# Mutating a nanobody against a DUF551 domain-containing protein

Our target was a DUF551 domain-containing protein: MIHEARHKMSDGFGIDWISVDERLPESKEGQWSKDVIALSDSGDVFKLAFMGGYWQRTQAFIDSGATKVTHWMPLIYPDD

Our starting nanobody, numbered sequentially along its chain, was: EVQLVESGGGLVQAGGSLRLSCVASGIILRGRALAWYRQPPGNERDWVATIWRRSTVYADSVKGRFTVSRDNAKNTLYLQMNSLEPEDTATYYCWDYRSQIWGQGTLVTVSS

The predicted pose of the binder on its target:
Amino acid sequence: MIHEARHKMSDGFGIDWISVDERLPESKEGQWSKDVIALSDSGDVFKLAFMGGYWQRTQAFIDSGATKVTHWMPLIYPDD
Amino acid sequence: EVQLVESGGGLVQAGGSLRLSCVASGIILRGRALAWYRQPPGNERDWVATIWRRSTVYADSVKGRFTVSRDNAKNTLYLQMNSLEPEDTATYYCWDYRSQIWGQGTLVTVSS
Repeated sequence: MIHEARHKMSDGFGIDWISVDERLPESKEGQWSKDVIALSDSGDVFKLAFMGGYWQRTQAFIDSGATKVTHWMPLIYPDD
Repeated sequence: EVQLVESGGGLVQAGGSLRLSCVASGIILRGRALAWYRQPPGNERDWVATIWRRSTVYADSVKGRFTVSRDNAKNTLYLQMNSLEPEDTATYYCWDYRSQIWGQGTLVTVSS
């Protein structure tokens, strides 16, 4: 995975977005996932992590009025 | 051919400002998730900010100082950098999530 990133299909929202109903960020039990770009039901984007069924709830997320994450994309770190 | 071309970099004193541009050809930026990354000399490329429609998210190190915007008519992504610090010295790259294309980069050097 580190030396090669593979695309994942999003649902009908956008080609690059991954639906939370299709796939969730990988996390080990008891640990936060790597940060991702998360799209909420409010239409805003956030940098959030995922752990065991729960999305991180930052102050920015709360202040936006968002109630759930609907889609996400990985942060891309190119392999040079 | 799809290209992203960054420009606007240069030498600036600490506390100064610069605006970087990323002009796209071969793709339409409207409706895309786009990002700025930077690579400090001798270091790995780091995420700076992402824009989706009218919503933006920033790395903690630049929040409050940097602003991303786009001009769909000009097919251009911007990064307004204010209150520049020597630690902001890096080559800055724009990134298109859908095509997974980088630009060539534009160097910003911040002197104390």

Every structure and binding change here was predicted by a computational model, and none was measured.

## A33P

We began with A33P in the binder's CDR1, and computed binding fell sharply. Ala33 had only grazed the target's Met73, and with proline the model could not place the nanobody reliably. Proline restricts the backbone, which may have strained this version of the loop.

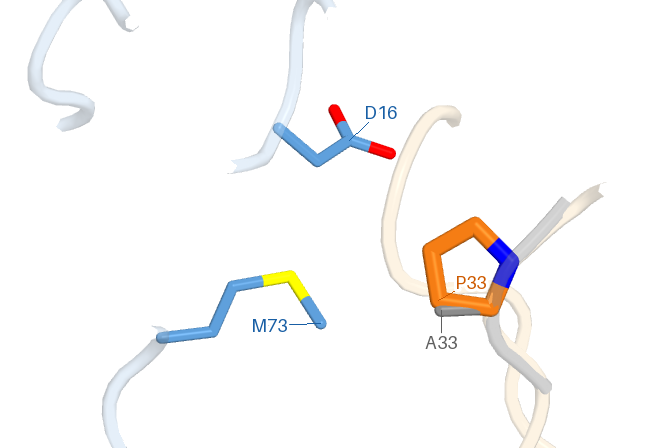
A33P is overlaid on the parent pose near Asp16 and Met73, with the old side chain gray, the new one orange and target residues blue. Only one of the repeated predictions is pictured each time, with dashes for its possible hydrogen bonds; the text counts only contacts that most of the models share.

## Q100R

Q100R, in CDR3, scored about level with the parent sequence. Gln100 had no consistent partner, and arginine merely brushed the target's Ile15, while the binder's Arg98 lost its packing against Asp16. The added charge apparently found nothing to pair with, and we kept the parent.

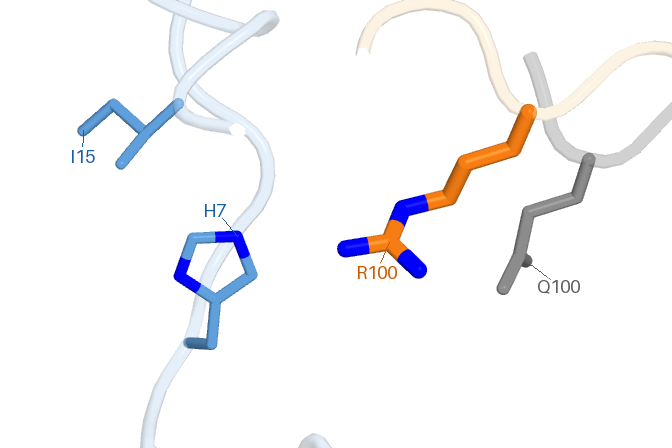
Q100R is shown with the target's His7 and Ile15.

## T56K

The CDR2 mutation T56K was expected to reduce affinity greatly. Thr56 had been in marginal contact with the target's Val45, yet lysine left the binding mode uncertain. So slight a contact hardly explained the loss.

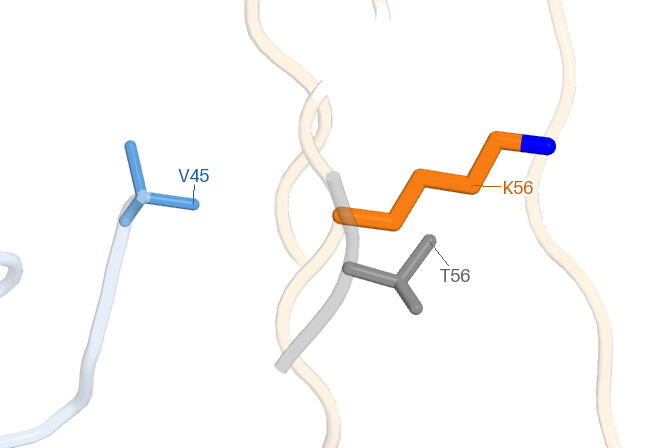
T56K is shown beside the target's Val45.

## T50E, W52R, T56L and Y97T

Next came T50E, W52R and T56L in CDR2 with Y97T in CDR3, which together scored far below the parent. No dependable complex emerged. The binder's Thr50 had rested on Ile37, Trp52 on Phe13, Trp17 and Val45, and Tyr97 on Asp16 and Met73. Putting charges against that largely hydrophobic surface was plausibly costly, although no individual mutation could be blamed.

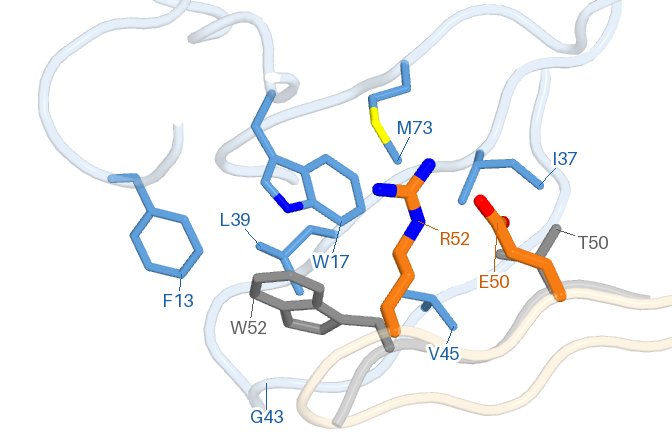
W52R and T50E are overlaid on the parent pose near the target's Phe13, Trp17, Ile37 and Val45.

## L29I

With L29I in CDR1, computed binding dropped steeply. Leu29 had made no regular contact with the target, but its isomer left the model unsure where the nanobody sat. The contacts offered no explanation.

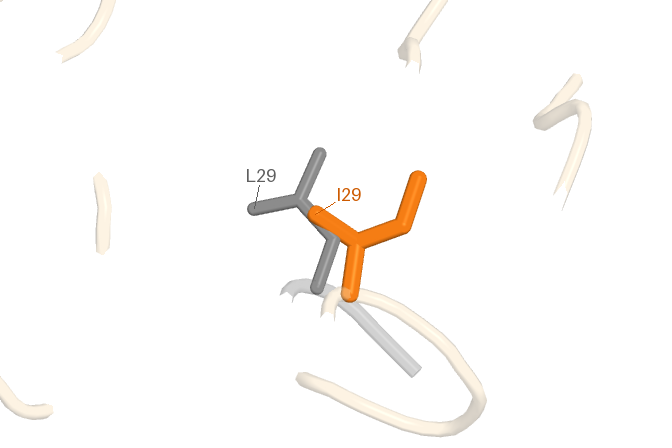
L29I is overlaid on the parent pose, with no target residue close enough to draw.

## T50S, W52T, S55N and R98K

Combining T50S, W52T and S55N in CDR2 with R98K in CDR3 gave a design scoring far below the parent, with no trustworthy pose. The binder's Ser55 had hydrogen-bonded to Asp44 and the backbone of Val45, and Arg98 had formed a salt bridge with Asp16. The new residues could in principle make similar bonds, so losing the large ring at position 52 was a reasonable suspect, though not an isolated one.

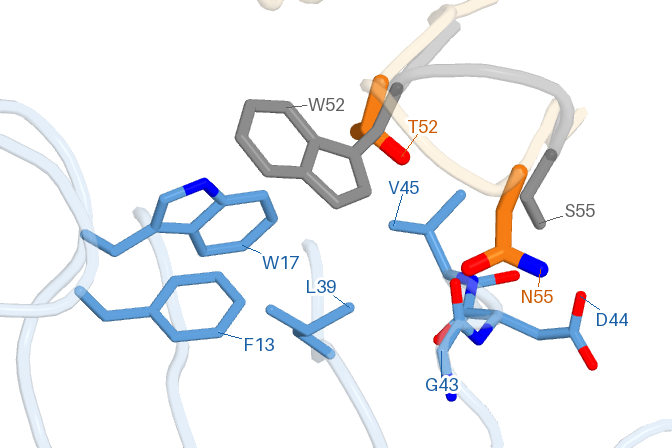
W52T and S55N are overlaid on the parent pose near the target's Phe13, Trp17, Asp44 and Val45.

## T56M, V57Y, W95Y and Q100Y

T56M and V57Y in CDR2, joined by W95Y and Q100Y in CDR3, were expected to reduce affinity severely. The binder's Val57 had lain along the target strand at Val45, Phe46 and Lys47, and Trp95 against Ile76. The mutant's placement was unresolved. Tyrosine may have crowded the strand, but the other mutations could also have contributed.

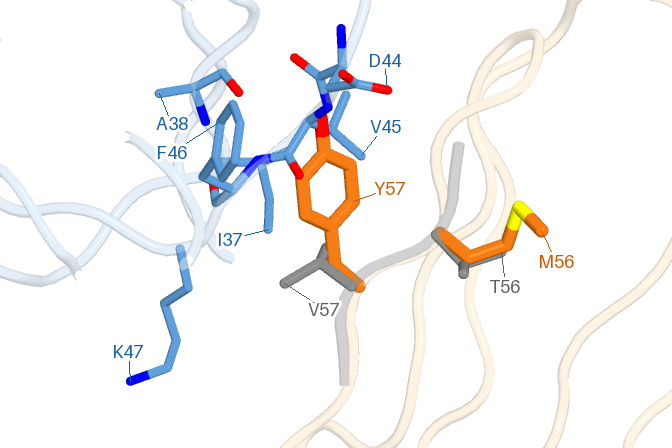
V57Y and T56M are overlaid on the parent pose along the target's Val45, Phe46 and Lys47.

## W52Y

With W52Y in CDR2, computed binding went up. Tyrosine kept tryptophan's contacts with the target's Trp17 and Val45 and exchanged Phe13 for Leu39. In CDR3, Trp95 and Tyr97 now met the target's Ile15, Tyr97 through a hydrogen bond between backbones as well, while Arg98 lost its packing against Asp16. The smaller ring perhaps let the nanobody settle more snugly. This design became the parent sequence.

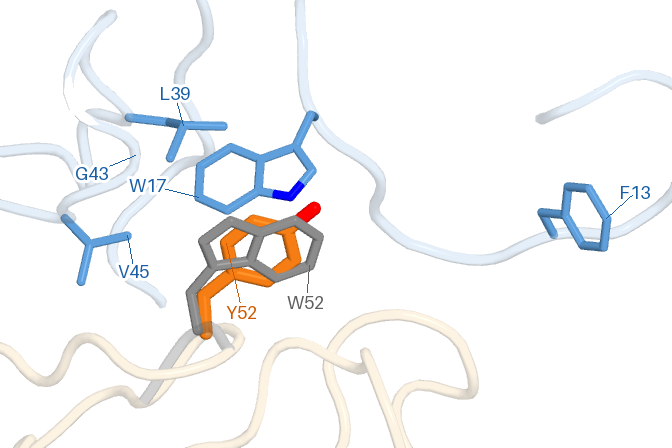
W52Y is shown among the target's Phe13, Trp17, Leu39 and Val45.

## V57E

V57E, in CDR2, scored far below the new parent. Valine's fit against the target's Val45, Phe46 and Lys47 gave way to an unreliable pose. Glutamate might have paired with Lys47, but the result suggested that a compact nonpolar side chain suited this strand better.

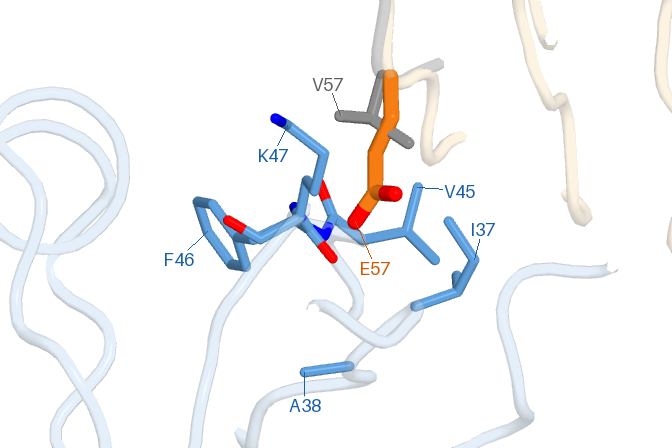
V57E is overlaid on the parent pose near the target's Ile37, Val45, Phe46 and Lys47.

## S55Y

Computed binding went down heavily with S55Y, also in CDR2, and the model found no convincing arrangement. Serine had sat close enough to hydrogen-bond with the target's Asp44 and Val45 backbone. Tyrosine also has a hydroxyl, but carries it on a long ring that probably did not fit there.

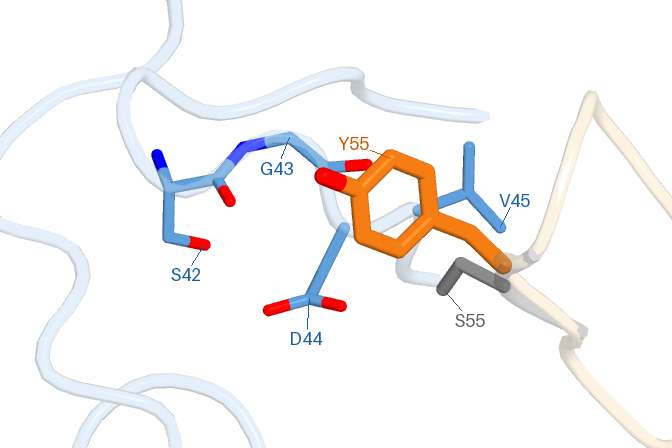
S55Y is overlaid on the parent pose beside the target's Gly43, Asp44 and Val45.

## A33P, W95N, Y97R and Q100R

A33P in CDR1, together with W95N, Y97R and Q100R in CDR3, was expected to enhance affinity greatly. CDR3 shifted its grip from the target's Ile15 toward the acidic C-terminal tail. Arg97 kept the Met73 contact and formed a salt bridge with Asp80, Arg100 formed one with Asp79, and both lay against Tyr77. Asn95 gave up tryptophan's contacts, while Pro33 reached Asp16 and Trp17 as well as Met73.

Elsewhere, the binder's Tyr37 moved its hydrogen bond from the backbone of Ile76 to that of Leu75, and Arg98 packed against Asp16 again. Ser55 lost its bond to Asp44, and Trp102 left Pro78.

Remember that, in the starting sequence, A33P alone had scored far lower and Q100R had made no difference. Their effects evidently depended on context, and the gain belonged to the set. We carried all four forward.

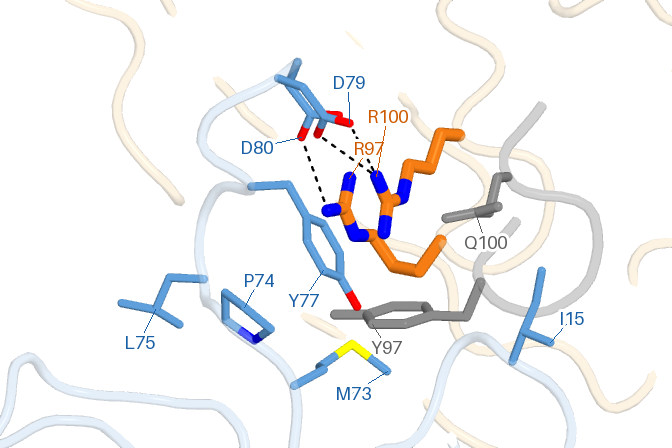
Y97R and Q100R are shown with the target's Met73, Tyr77, Asp79 and Asp80.

## T50L

T50L, in CDR2, scored above that parent. Threonine had reached the target's Ile37, whereas leucine spanned Ile37 and Val45, and the binder's Ser55 recovered its hydrogen bond to Asp44. A longer, nonpolar side chain seemed to fill this hydrophobic patch better, and the design became our parent sequence.

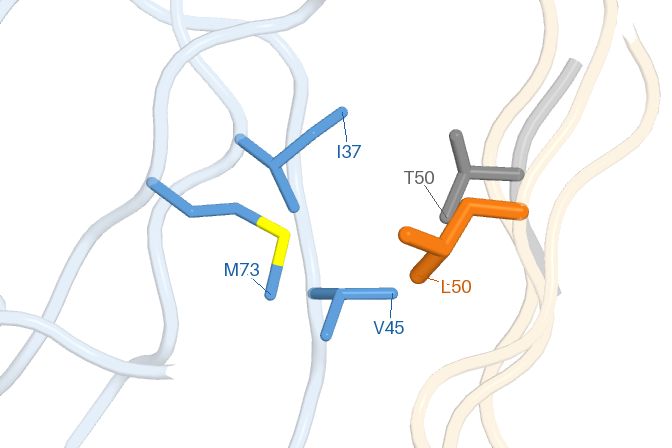
T50L is shown with the target's Ile37, Val45 and Met73.

## Y52L, S55K, R97W and R98E

Y52L and S55K in CDR2, with R97W and R98E in CDR3, sent computed binding far down. No credible complex was predicted. The design removed the ring beside the target's Trp17, the serine at Asp44, and the arginines paired with Asp80 and Asp16. Glutamate at 98 may also have repelled Asp16, but these effects could not be separated.

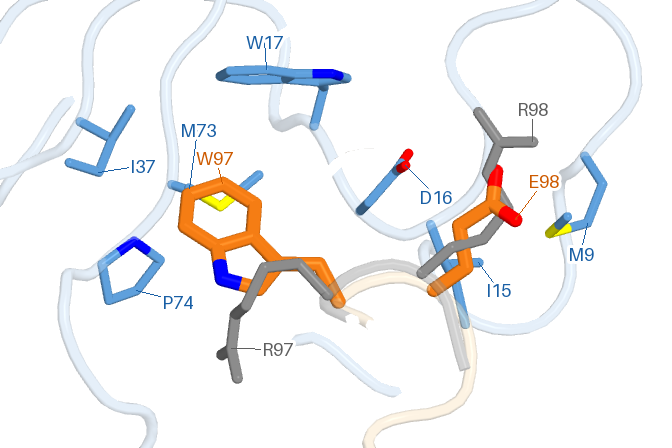
R97W and R98E are overlaid on the parent pose near the target's Ile15, Asp16, Trp17 and Met73.

## P33V

The CDR1 mutation P33V was expected to reduce affinity. Valine retained the target's Trp17 and Met73 but lost Asp16. The binder's Asn95 and Asp96 gained hydrogen bonds to Tyr77, yet Arg97 and Trp102 let go of Asp80, and Leu50 of Val45. In this parent, proline appeared to help position the wider interface, so it stayed.

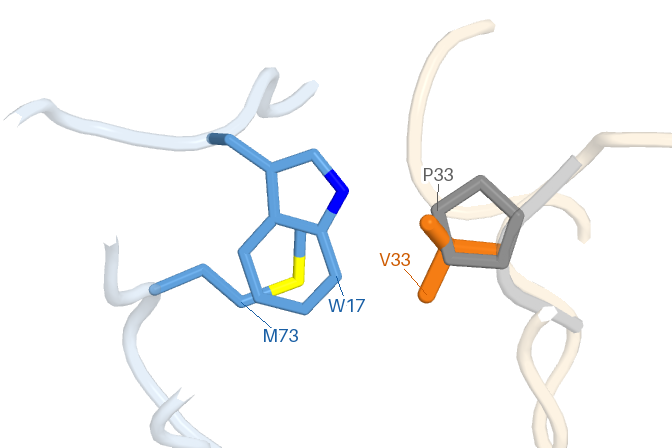
P33V is shown near the target's Trp17 and Met73, with the parent binder overlaid on the new pose.

## R97N

R97N, in CDR3, scored far below the parent. Asparagine still touched the target's Met73, but lost Tyr77 and the Asp80 salt bridge, and the nanobody shifted. Its framework found contacts with Ile76, Tyr77 and Pro78, while Pro33 left Asp16 and Leu50 left Val45. This single mutation suggested that arginine's reach and charge anchored the pose.

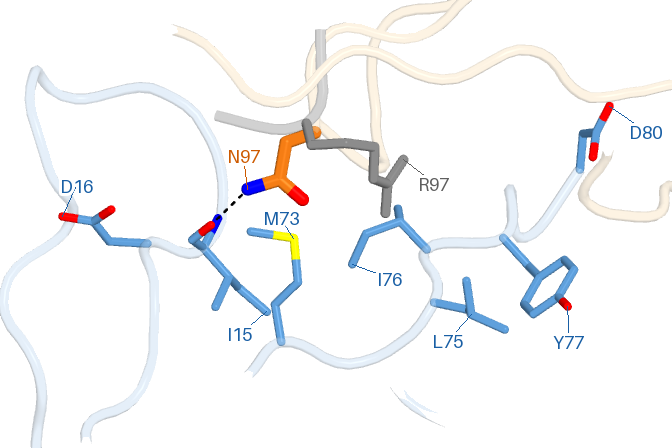
R97N is shown with the target's Met73, Tyr77 and Asp80.

## L50W, Y52P, S55G and R100M

For L50W, Y52P and S55G in CDR2, plus R100M in CDR3, computed binding fell a long way, and the pose was indeterminate. Tryptophan may have overfilled the space at the target's Ile37 and Val45, while proline and glycine could have reshaped the loop. Methionine could not replace Arg100's salt bridges to Asp79 and Asp80. Any of these might have mattered.

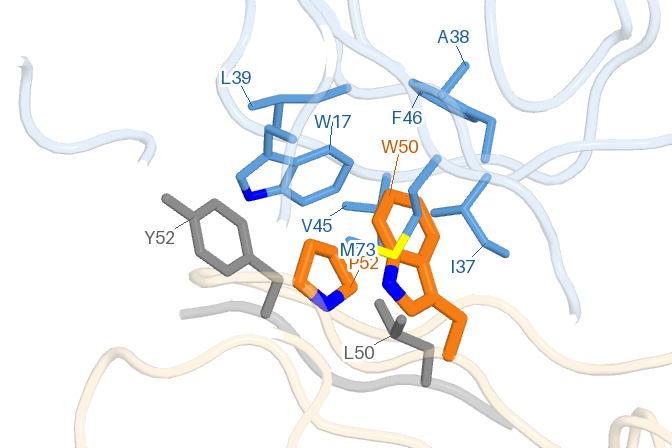
L50W and Y52P are overlaid on the parent pose near the target's Trp17, Ile37, Leu39 and Val45.

## What the predictions favor

The best design carried A33P, T50L, W52Y, W95N, Y97R and Q100R. It scored far above the start, and its interface was predicted with confidence.

Its sequence was: EVQLVESGGGLVQAGGSLRLSCVASGIILRGRPLAWYRQPPGNERDWVALIYRRSTVYADSVKGRFTVSRDNAKNTLYLQMNSLEPEDTATYYCNDRRSRIWGQGTLVTVSS

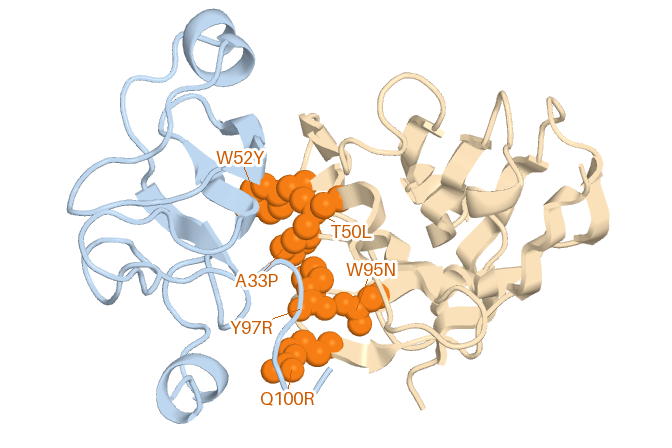
The final complex shows the target in pale blue, the binder in pale orange and the mutated side chains as orange spheres.

So what did this target want? On its hydrophobic face, the predictions favored the binder's Leu50 against Ile37 and Val45, Tyr52 against Trp17, Leu39 and Val45, and compact Val57 along Val45 to Lys47. Small, polar Ser55 suited the strand at Asp44, and Pro33 suited Trp17 and Met73 in the company of the other mutations.

The target's acidic loops favored positive charge, with Arg97 and Arg100 at Asp79 and Asp80, and Arg98 at Asp16. Position 97 had the most direct support. The binder's framework, never mutated, completed the interface: Tyr37 met Leu75 and Ile76, Trp47 met Ile37, Lys47 and Leu75, Asp60 paired with Lys47, and Trp102 met Asp80.

The predictions argued against bulk at 55, negative charge at 57, a short neutral residue at 97 and, less directly, losing the aromatic ring at 52. Even L29I and T56K, at positions with little or no contact, were predicted to be costly.